Target, a nuclear transport factor 2 family protein from a Deltaproteobacteria bacterium: MSQLSSDDRHAIGELLARYCFAIDHGRWSEFGAFFTEGCTLDFGKLMGTFTGQEGIARFAETLKASGVFMRHYTTNVVIRGDGGDGDGAHAESYVLAMTGAPGNLSQTTGRYEDDLVKIDGRWRIHVRRAVIELPGSER

Starting antibody Fv: VH: EVTLKESGPALVKPTQTLTLTCTFSGFLFDFPFMVIGWIRQPPGKALEWLANINSYDIKAYNPSLKNRLTISKDTSKNQVVLTMTNMDPVDTATYYCARALFGTLDVWGQGTMVTVSS VL: DIQMTQSPSSLSASVGDRVTITCLASEDIYALLAWYQQKPGKAPKLLIYAADELESGVPSRFSGSGSGTDYTLTISSLQPEDFATYYCQQGRTWYLTFGGGTKVEIK

The predicted pose of the binder on its target:
Amino acid sequence: MSQLSSDDRHAIGELLARYCFAIDHGRWSEFGAFFTEGCTLDFGKLMGTFTGQEGIARFAETLKASGVFMRHYTTNVVIRGDGGDGDGAHAESYVLAMTGAPGNLSQTTGRYEDDLVKIDGRWRIHVRRAVIELPGSER
Amino acid sequence: EVTLKESGPALVKPTQTLTLTCTFSGFLFDFPFMVIGWIRQPPGKALEWLANINSYDIKAYNPSLKNRLTISKDTSKNQVVLTMTNMDPVDTATYYCARALFGTLDVWGQGTMVTVSS
Amino acid sequence: DIQMTQSPSSLSASVGDRVTITCLASEDIYALLAWYQQKPGKAPKLLIYAADELESGVPSRFSGSGSGTDYTLTISSLQPEDFATYYCQQGRTWYLTFGGGTKVEIK
């Protein structure tokens, strides 16, 4: 098992936080840079699967179309190396999504499982699998 | 199972206000990216979207009909209500309620035929 | 608002034929496009979402393609139950817009 440095762990934590800020504040021009070229963003039956940079662009448009106010909080982040040469990692975390309107938000809980790779000194999401619990919906 | 069912009058006189109720079951209407909306179809003609509402009262109306339409919800009764004022014979149509999730209408009611005549 | 132009408005075909229906958006809709089938006296039924994703339970002879402003529904080998009217719908905006429909009739 390869060892991740403290700097690597910090950088991964910031990447996952920047993902939330980009969605919550509509920073879509920088959003694609958080992912690899061959990425997968898998929301299962909630939103389907988005592959590659074209998929990331479609994901962004899906969220823009709603006009819904959002705040995402990723917590309880557990990071480990993937057993390679220090350029691969896996993370699991909780997500709390507060959605609706300012001052009147509902909560949605979920869990992420992430495969991450370091490319040219920068960590990127290669796979994000989400298990999201929707209140009262069965998908 | 997810279901939607339209209810309201089959016959309305010109100038009257139409009130249609969509009763839904099999899901909670509390996810902000989910809307319930109304679509109509005159006999032999295309589908025309009328209005949408989500659980946070974010609403949208067909611009050509905006001054005649009101959409509201009563979540305690699992209902979405459409009112349309000043009905005219050209408004004769089948009225559908449907659920959209992320912009796709995945569940439709069976529709209710409304005839506007003297 | 985004206008959807669907063509043809009707077509005649035989069982086994390949059928294509096109839908043009007035601006880029980023593949946020759905296709619906409607049989006489019935509510519309979702066939395709996200331009090319087949809804559960829909036969594999249905397929969707396209990007940007140009989208296509294809039925590879028509079956008797496929004679219906088909509608496209853009989902990029909160204000949904349908195409004018395409009636597929038996020849």
């Amino acid at each position: 098992m390869s060892q991740l440095s403290s700097d690597d762990r910090h950088a991964i934590g910031e990447l996952l936080a920047r993902y939330c800020f980009a969605i919550d504040h509509g920073r879509w021009s920088e959003f694609g840079a958080f992912f690899t070229e061959g990425c997968t963003l898998d929301f299962g039956k909630l939103m389907g699967t988005f592959t590659g940079q074209e998929g990331i662009a479609r994901f962004a448009e899906t969220l823009k179309a709603s006009g819904v106010f959002m705040r995402h909080y990723t917590t309880n982040v557990v990071i480990r190396g993937d057993g390679g040469d220090g350029d691969g990692a896996h993370a699991e975390s909780y997500v709390l999504a507060m959605t609706g309107a300012p001052g009147n938000l509902s909560q949605t809980t979920g869990r992420y499982e992430d495969d991450l790779v370091k490319i040219d000194g920068r960590w990127r999401i290669h796979v994000r699998r989400a298990v999201i619990e929707l209140p009262g919906s069965e998908r | 199972e997810v279901t939607l069912k339209e209810s309201g009058p089959a016959l309305v006189k010109p100038t009257q206000t139409l009130t249609l109720t969509c009763t839904f079951s099999g899901f909670l209407f509390d996810f902000p990216f989910m809307v319930i909306g109304w679509i109509r179809q005159p006999p032999g003609k295309a589908l025309e979207w009328l209005a949408n509402i989500n659980s946070y009262d974010i609403k949208a109306y067909n611009p050509s009909l905006k001054n005649r339409l009101t959409i509201s919800k009563d979540t305690s009764k699992n209902q979405v209500v459409l009112t349309m004022t000043n009905m005219d014979p050209v408004d004769t149509a089948t009225y559908y309620c449907a659920r959209a999730l992320f912009g796709t209408l995945d569940v439709w009611g069976q529709g209710t035929m409304v005839t506007v005549s003297s | 608002d985004i206008q959807m132009t669907q063509s043809p408005s009707s077509l005649s075909a035989s069982v086994g034929d390949r059928v294509t229906i096109t839908c043009l958006a007035s601006e880029d809709i980023y593949a946020l496009l759905a296709w619906y089938q409607q049989k006489p006296g019935k509510a519309p039924k979702l066939l395709i979402y996200a331009a090319d994703e087949l809804e559960s339970g829909v036969p594999s002879r249905f397929s969707g393609s396209g990007s940007g402003t140009d989208y296509t529904l294809t039925i590879s080998s028509l079956q008797p139950e496929d004679f219906a009217t088909y509608y496209c719908q853009q989902g990029r905006t909160w204000y949904l817009t349908f195409g004018g429909g395409t009636k597929v009739e038996i020849k």

Numbering is sequential along each chain, and residues without a VH or VL label belong to the target. VL meets a helix around R58, E61 and A65, where VL R92 forms a salt bridge with E61. VH covers a hydrophobic patch including L46, M47, V68 and M70, and reaches T99 and S106. All structures and outcomes are computed, and none has been tested experimentally.

## Design 1

VH L28Q and VH P32S replace a leucine touching G136 and a proline lying against V68, T99 and G100. Predicted affinity is lower than for the starting design, which is kept. The antibody cannot be placed reliably; lost nonpolar contact or a looser CDR-H1 may be responsible.

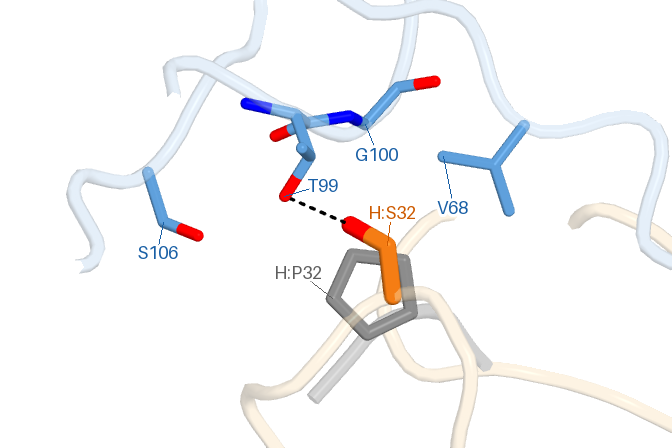
VH P32S near V68, T99 and G100, with the old side chain gray, the new one orange and target residues blue. The close-ups each come from a single predicted structure, whose polar contacts are dashed; some don't hold up in repeat predictions, and the text doesn't count them.

## Design 2

VL A31L enlarges an alanine that grazes R58. The design is predicted to bind more tightly and is carried forward. Leucine rests against E54 and R58, probably reaching the aliphatic parts of these charged side chains.

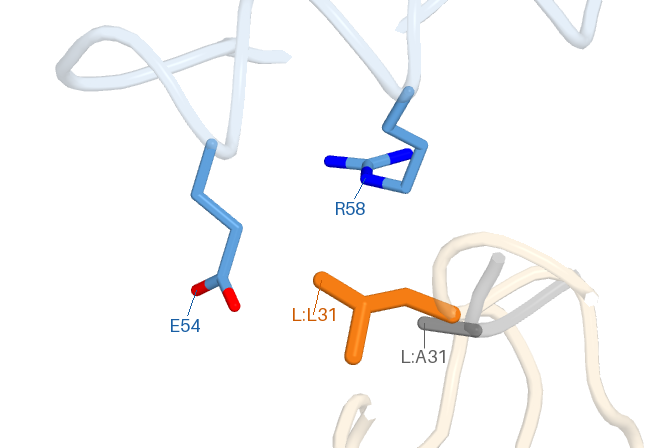
VL A31L beside E54 and R58.

## Design 3

VH D30Q, VH F102K and VL L32Q alter residues that respectively skim P135 and G136, contact M47 and T62, and contact R58 and E61. Predicted affinity is far lower than for design 2. The binding geometry is uncertain, but a lysine charge beside hydrophobic M47 could be costly.

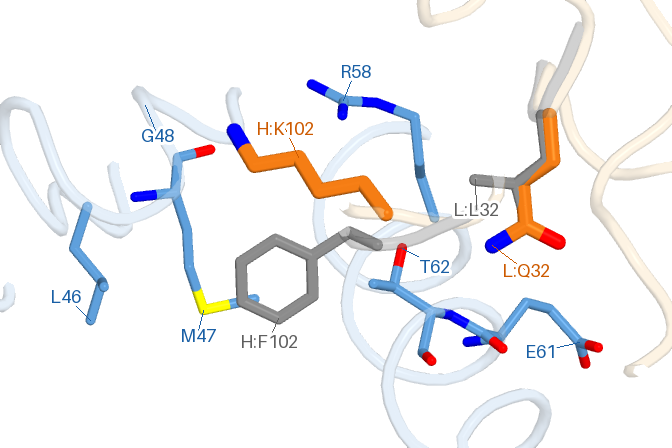
VH F102K and VL L32Q overlaid on the earlier pose, near M47, R58, E61 and T62.

## Design 4

VH N54M replaces an asparagine just touching V68, and VL L31Y replaces the leucine against E54 and R58. This pair is predicted to bind much more weakly than design 2. No dependable pose emerges, and either larger side chain might crowd the interface.

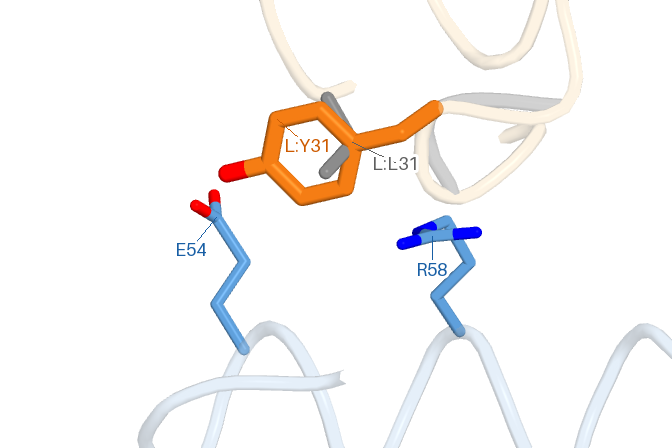
VL L31Y overlaid on the earlier pose, beside E54 and R58.

## Design 5

VH F27L and VH F29G remove two aromatic rings, the first brushing R139 and the second lacking a steady target contact. Relative to design 2, predicted affinity is much lower. The modelled complex is uncertain; since neither ring offered much contact, one or both may support the shape of CDR-H1.

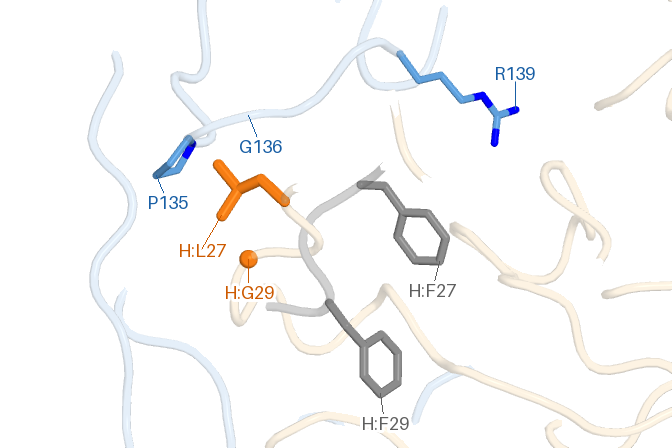
VH F27L and VH F29G with P135, G136 and R139.

## Design 6

VH L28P, VH S55Q and VH F102P replace a leucine now against R139, a serine without a regular target partner, and the phenylalanine on M47 and T62. Predicted to bind far more tightly than design 2, this becomes the best design so far.

VH P102 keeps the T62 contact, while M47 now meets VH F31 and VH F33. VH Q55 grazes N104 and S106, VH P28 has no lasting contact, and VH Y56 gains a hydrogen bond to T99. Meanwhile VH P32 loses V68 and VL L31 loses R58. The smaller residue at VH 102 may let the CDR-H1 rings reach M47, although no mutation is tested alone.

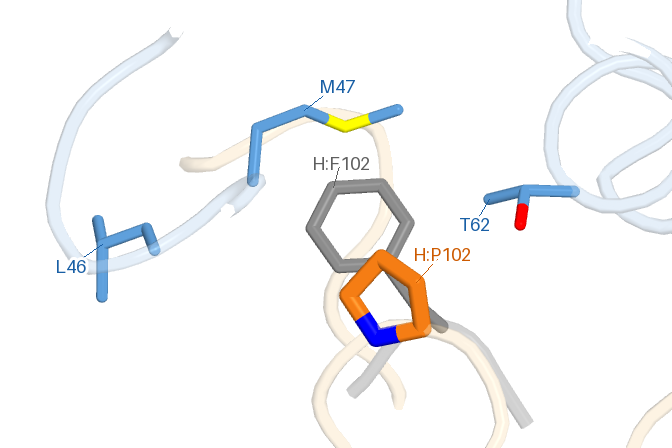
VH F102P near L46, M47 and T62.

## Design 7

VH F31Q puts an amide in place of the ring covering L46 and M47. Predicted affinity falls far below that of design 6. Glutamine retains only L46, VH P32 leaves T99, and VH Y56 gains V68 but loses its N104 packing and S106 hydrogen bond. The ring appears both to cover hydrophobic surface and to position its neighbours.

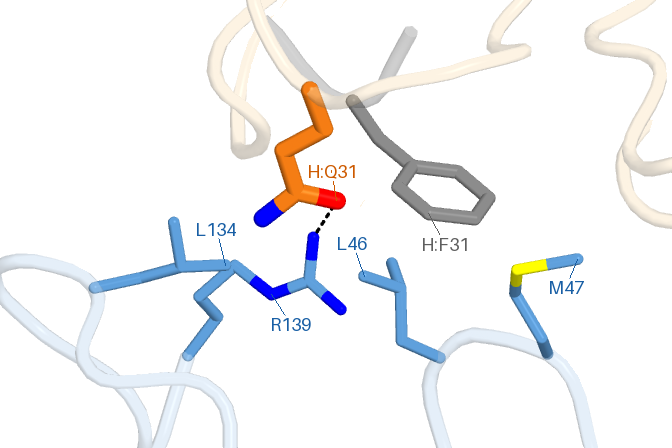
VH F31Q beside L46 and M47.

## Design 8

VH L101E changes a leucine on L46, while VL Y30N and VL L32Y change residues on E61, the latter also touching R58. The combination is predicted to bind much more weakly than design 6. Its contacts cannot be assigned with confidence. A carboxylate beside L46 or a poorer fit along the helix could contribute.

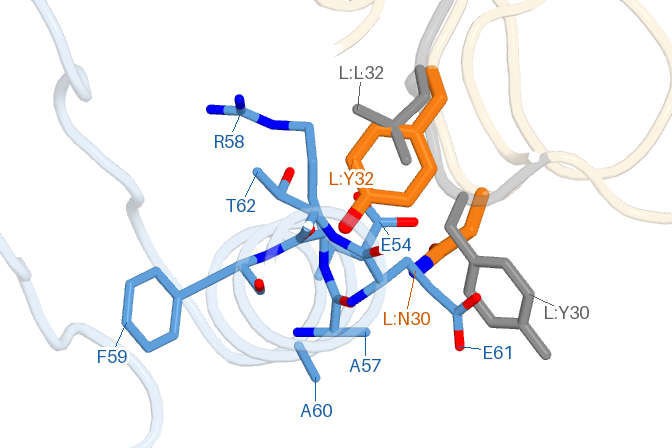
VL L32Y and VL Y30N overlaid on the earlier pose, near A57, R58 and E61.

## Design 9

VL Y30H substitutes a smaller ring for the tyrosine against E61. Compared with design 6, predicted affinity is far lower. Histidine still touches E61, so the contacts do not explain the loss.

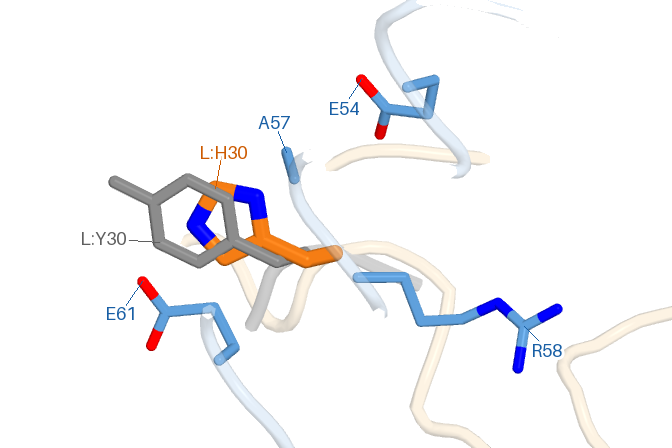
VL Y30H near A57, R58 and E61.

## Design 10

VH V35A shortens a residue with no persistent target contact. VL W94T replaces a tryptophan that lies on A65 and S66 and hydrogen bonds to the A65 backbone. Predicted affinity is higher than for design 6, and both mutations are kept. Threonine retains only the packing against A65, and VH A35 remains off the interface. The contacts leave the gain unexplained, and it could stem from either mutation.

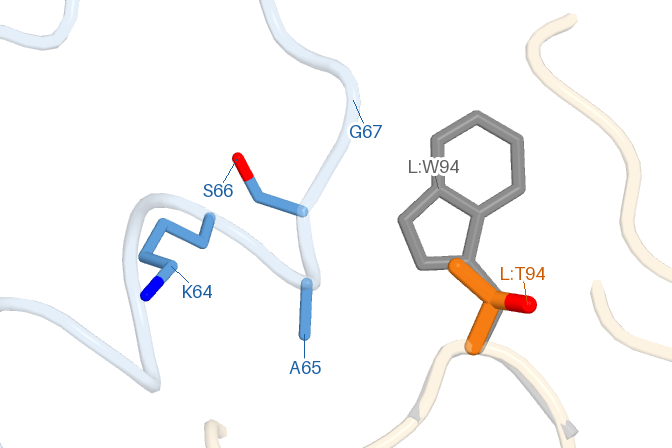
VL W94T beside A65 and S66.

## Design 11

VH D30N, VH Y56H and VL L31E come together. The aspartate skims P135 and S137, the tyrosine touches G100 and hydrogen bonds to T99, N104 and S106, and the leucine meets E54. The design is predicted to bind far more weakly than design 10. The pose shifts, histidine keeps the hydrogen bond to T99 but loses N104 and S106, and VL E31 only brushes E54 and R58. Lost hydrogen bonds and repulsion from E54 are plausible causes.

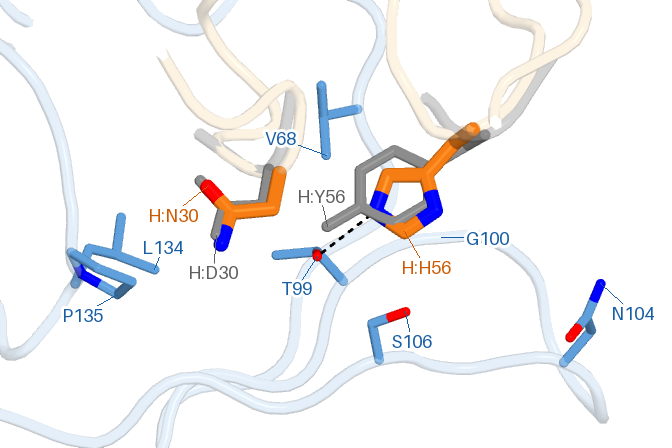
VH Y56H and VH D30N with T99, N104, S106 and P135.

## Design 12

VH F31V and VH Y56V replace the ring on L46 and M47 and the tyrosine bonded to T99, N104 and S106. Predicted affinity is much lower than for design 10. VH V31 meets L46 and L134 but misses M47, VH V56 touches V68 and G100 without hydrogen bonding, and VH L101 loses L46. Valine probably lacks the reach needed at these positions.

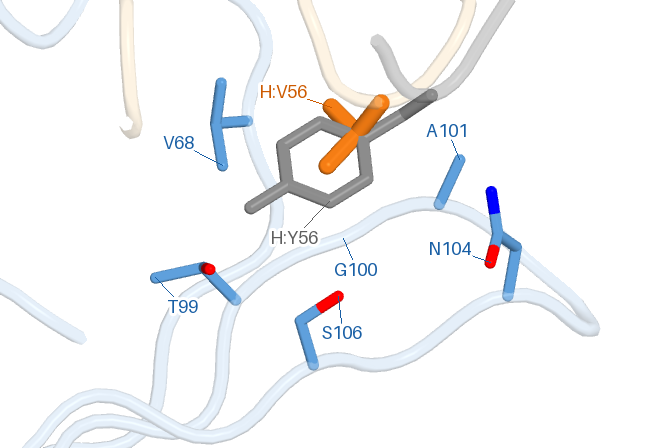
VH Y56V among V68, T99, G100, N104 and S106.

## Design 13

VH P32L and VL T94F enlarge the residues contacting T99 and A65, respectively. This variant is predicted to bind much more weakly than design 10. Leucine adds V68 and phenylalanine adds G67, but VH L101 parts from L46. The extra bulk, or the loss of proline's rigidity, may disturb the wider fit.

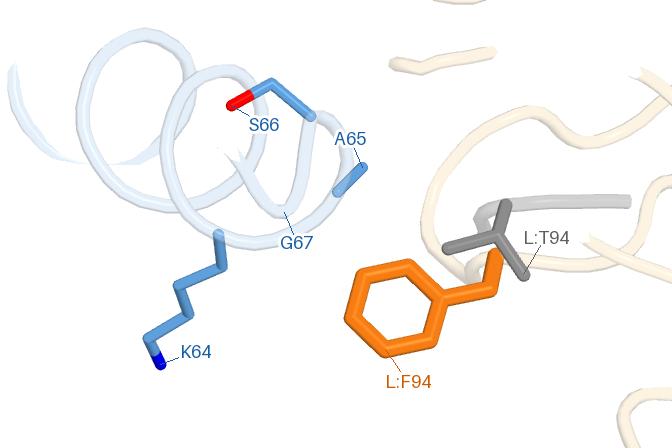
VL T94F near A65 and G67.

## Design 14

VH D30N changes the aspartate skimming P135 and S137, and VH P102F restores phenylalanine in place of the proline on T62. Predicted affinity is lower than for design 10. Phenylalanine regains M47 and VL L31 regains R58, while VH F31 and VH F33 lose M47 and VH L101 loses L46. This suggests that the rings compete for M47, though VH D30N may also contribute.

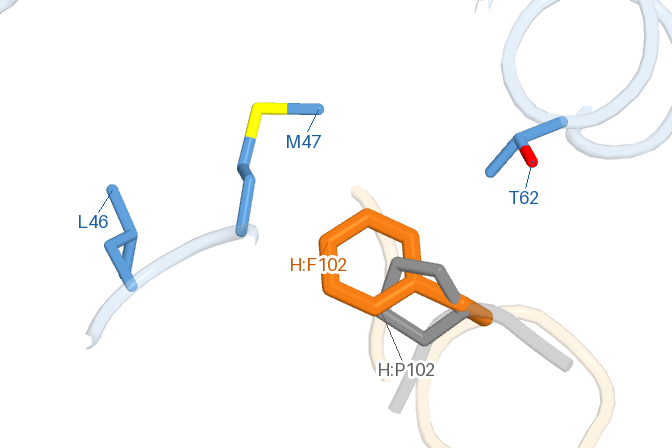
VH P102F beside L46, M47 and T62.

## Final design and interface preferences

Design 10 ranks best overall and is predicted to bind far more tightly than the start. It carries VH L28P, VH V35A, VH S55Q, VH F102P, VL A31L and VL W94T.

Final sequence: VH: EVTLKESGPALVKPTQTLTLTCTFSGFPFDFPFMAIGWIRQPPGKALEWLANINQYDIKAYNPSLKNRLTISKDTSKNQVVLTMTNMDPVDTATYYCARALPGTLDVWGQGTMVTVSS VL: DIQMTQSPSSLSASVGDRVTITCLASEDIYLLLAWYQQKPGKAPKLLIYAADELESGVPSRFSGSGSGTDYTLTISSLQPEDFATYYCQQGRTTYLTFGGGTKVEIK

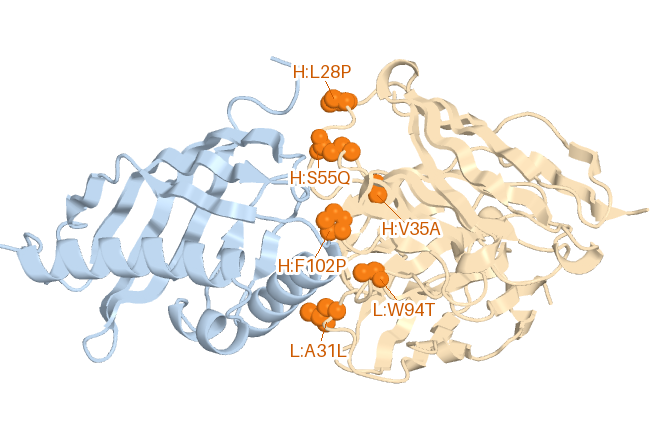
The final complex, with the target pale blue, the binder pale orange and side chains that differ from the start as orange spheres.

The predictions favor hydrophobic cover for the patch around L46 and M47, supplied by aromatic VH F31 and VH F33 with VH M34 and VH L101, next to a compact VH P102 on T62. They also favor proline at VH 32 and tyrosine at VH 56, which hydrogen bonds to T99, N104 and S106. Along the helix, the preferred arrangement has VL Y30 on A57 and E61, VL L31 on E54, VL L32 on R58 and E61, and a small VL T94 on A65. The VL R92 salt bridge persists but is never varied.

Single mutations argue most clearly against glutamine at VH 31 and histidine at VL 30. Combined mutations suggest, less directly, avoiding charge at VH 101, VH 102 and VL 31, smaller residues at VH 56, bulky rings at VH 102 and VL 94, and joint removal of the rings at VH 27 and VH 29.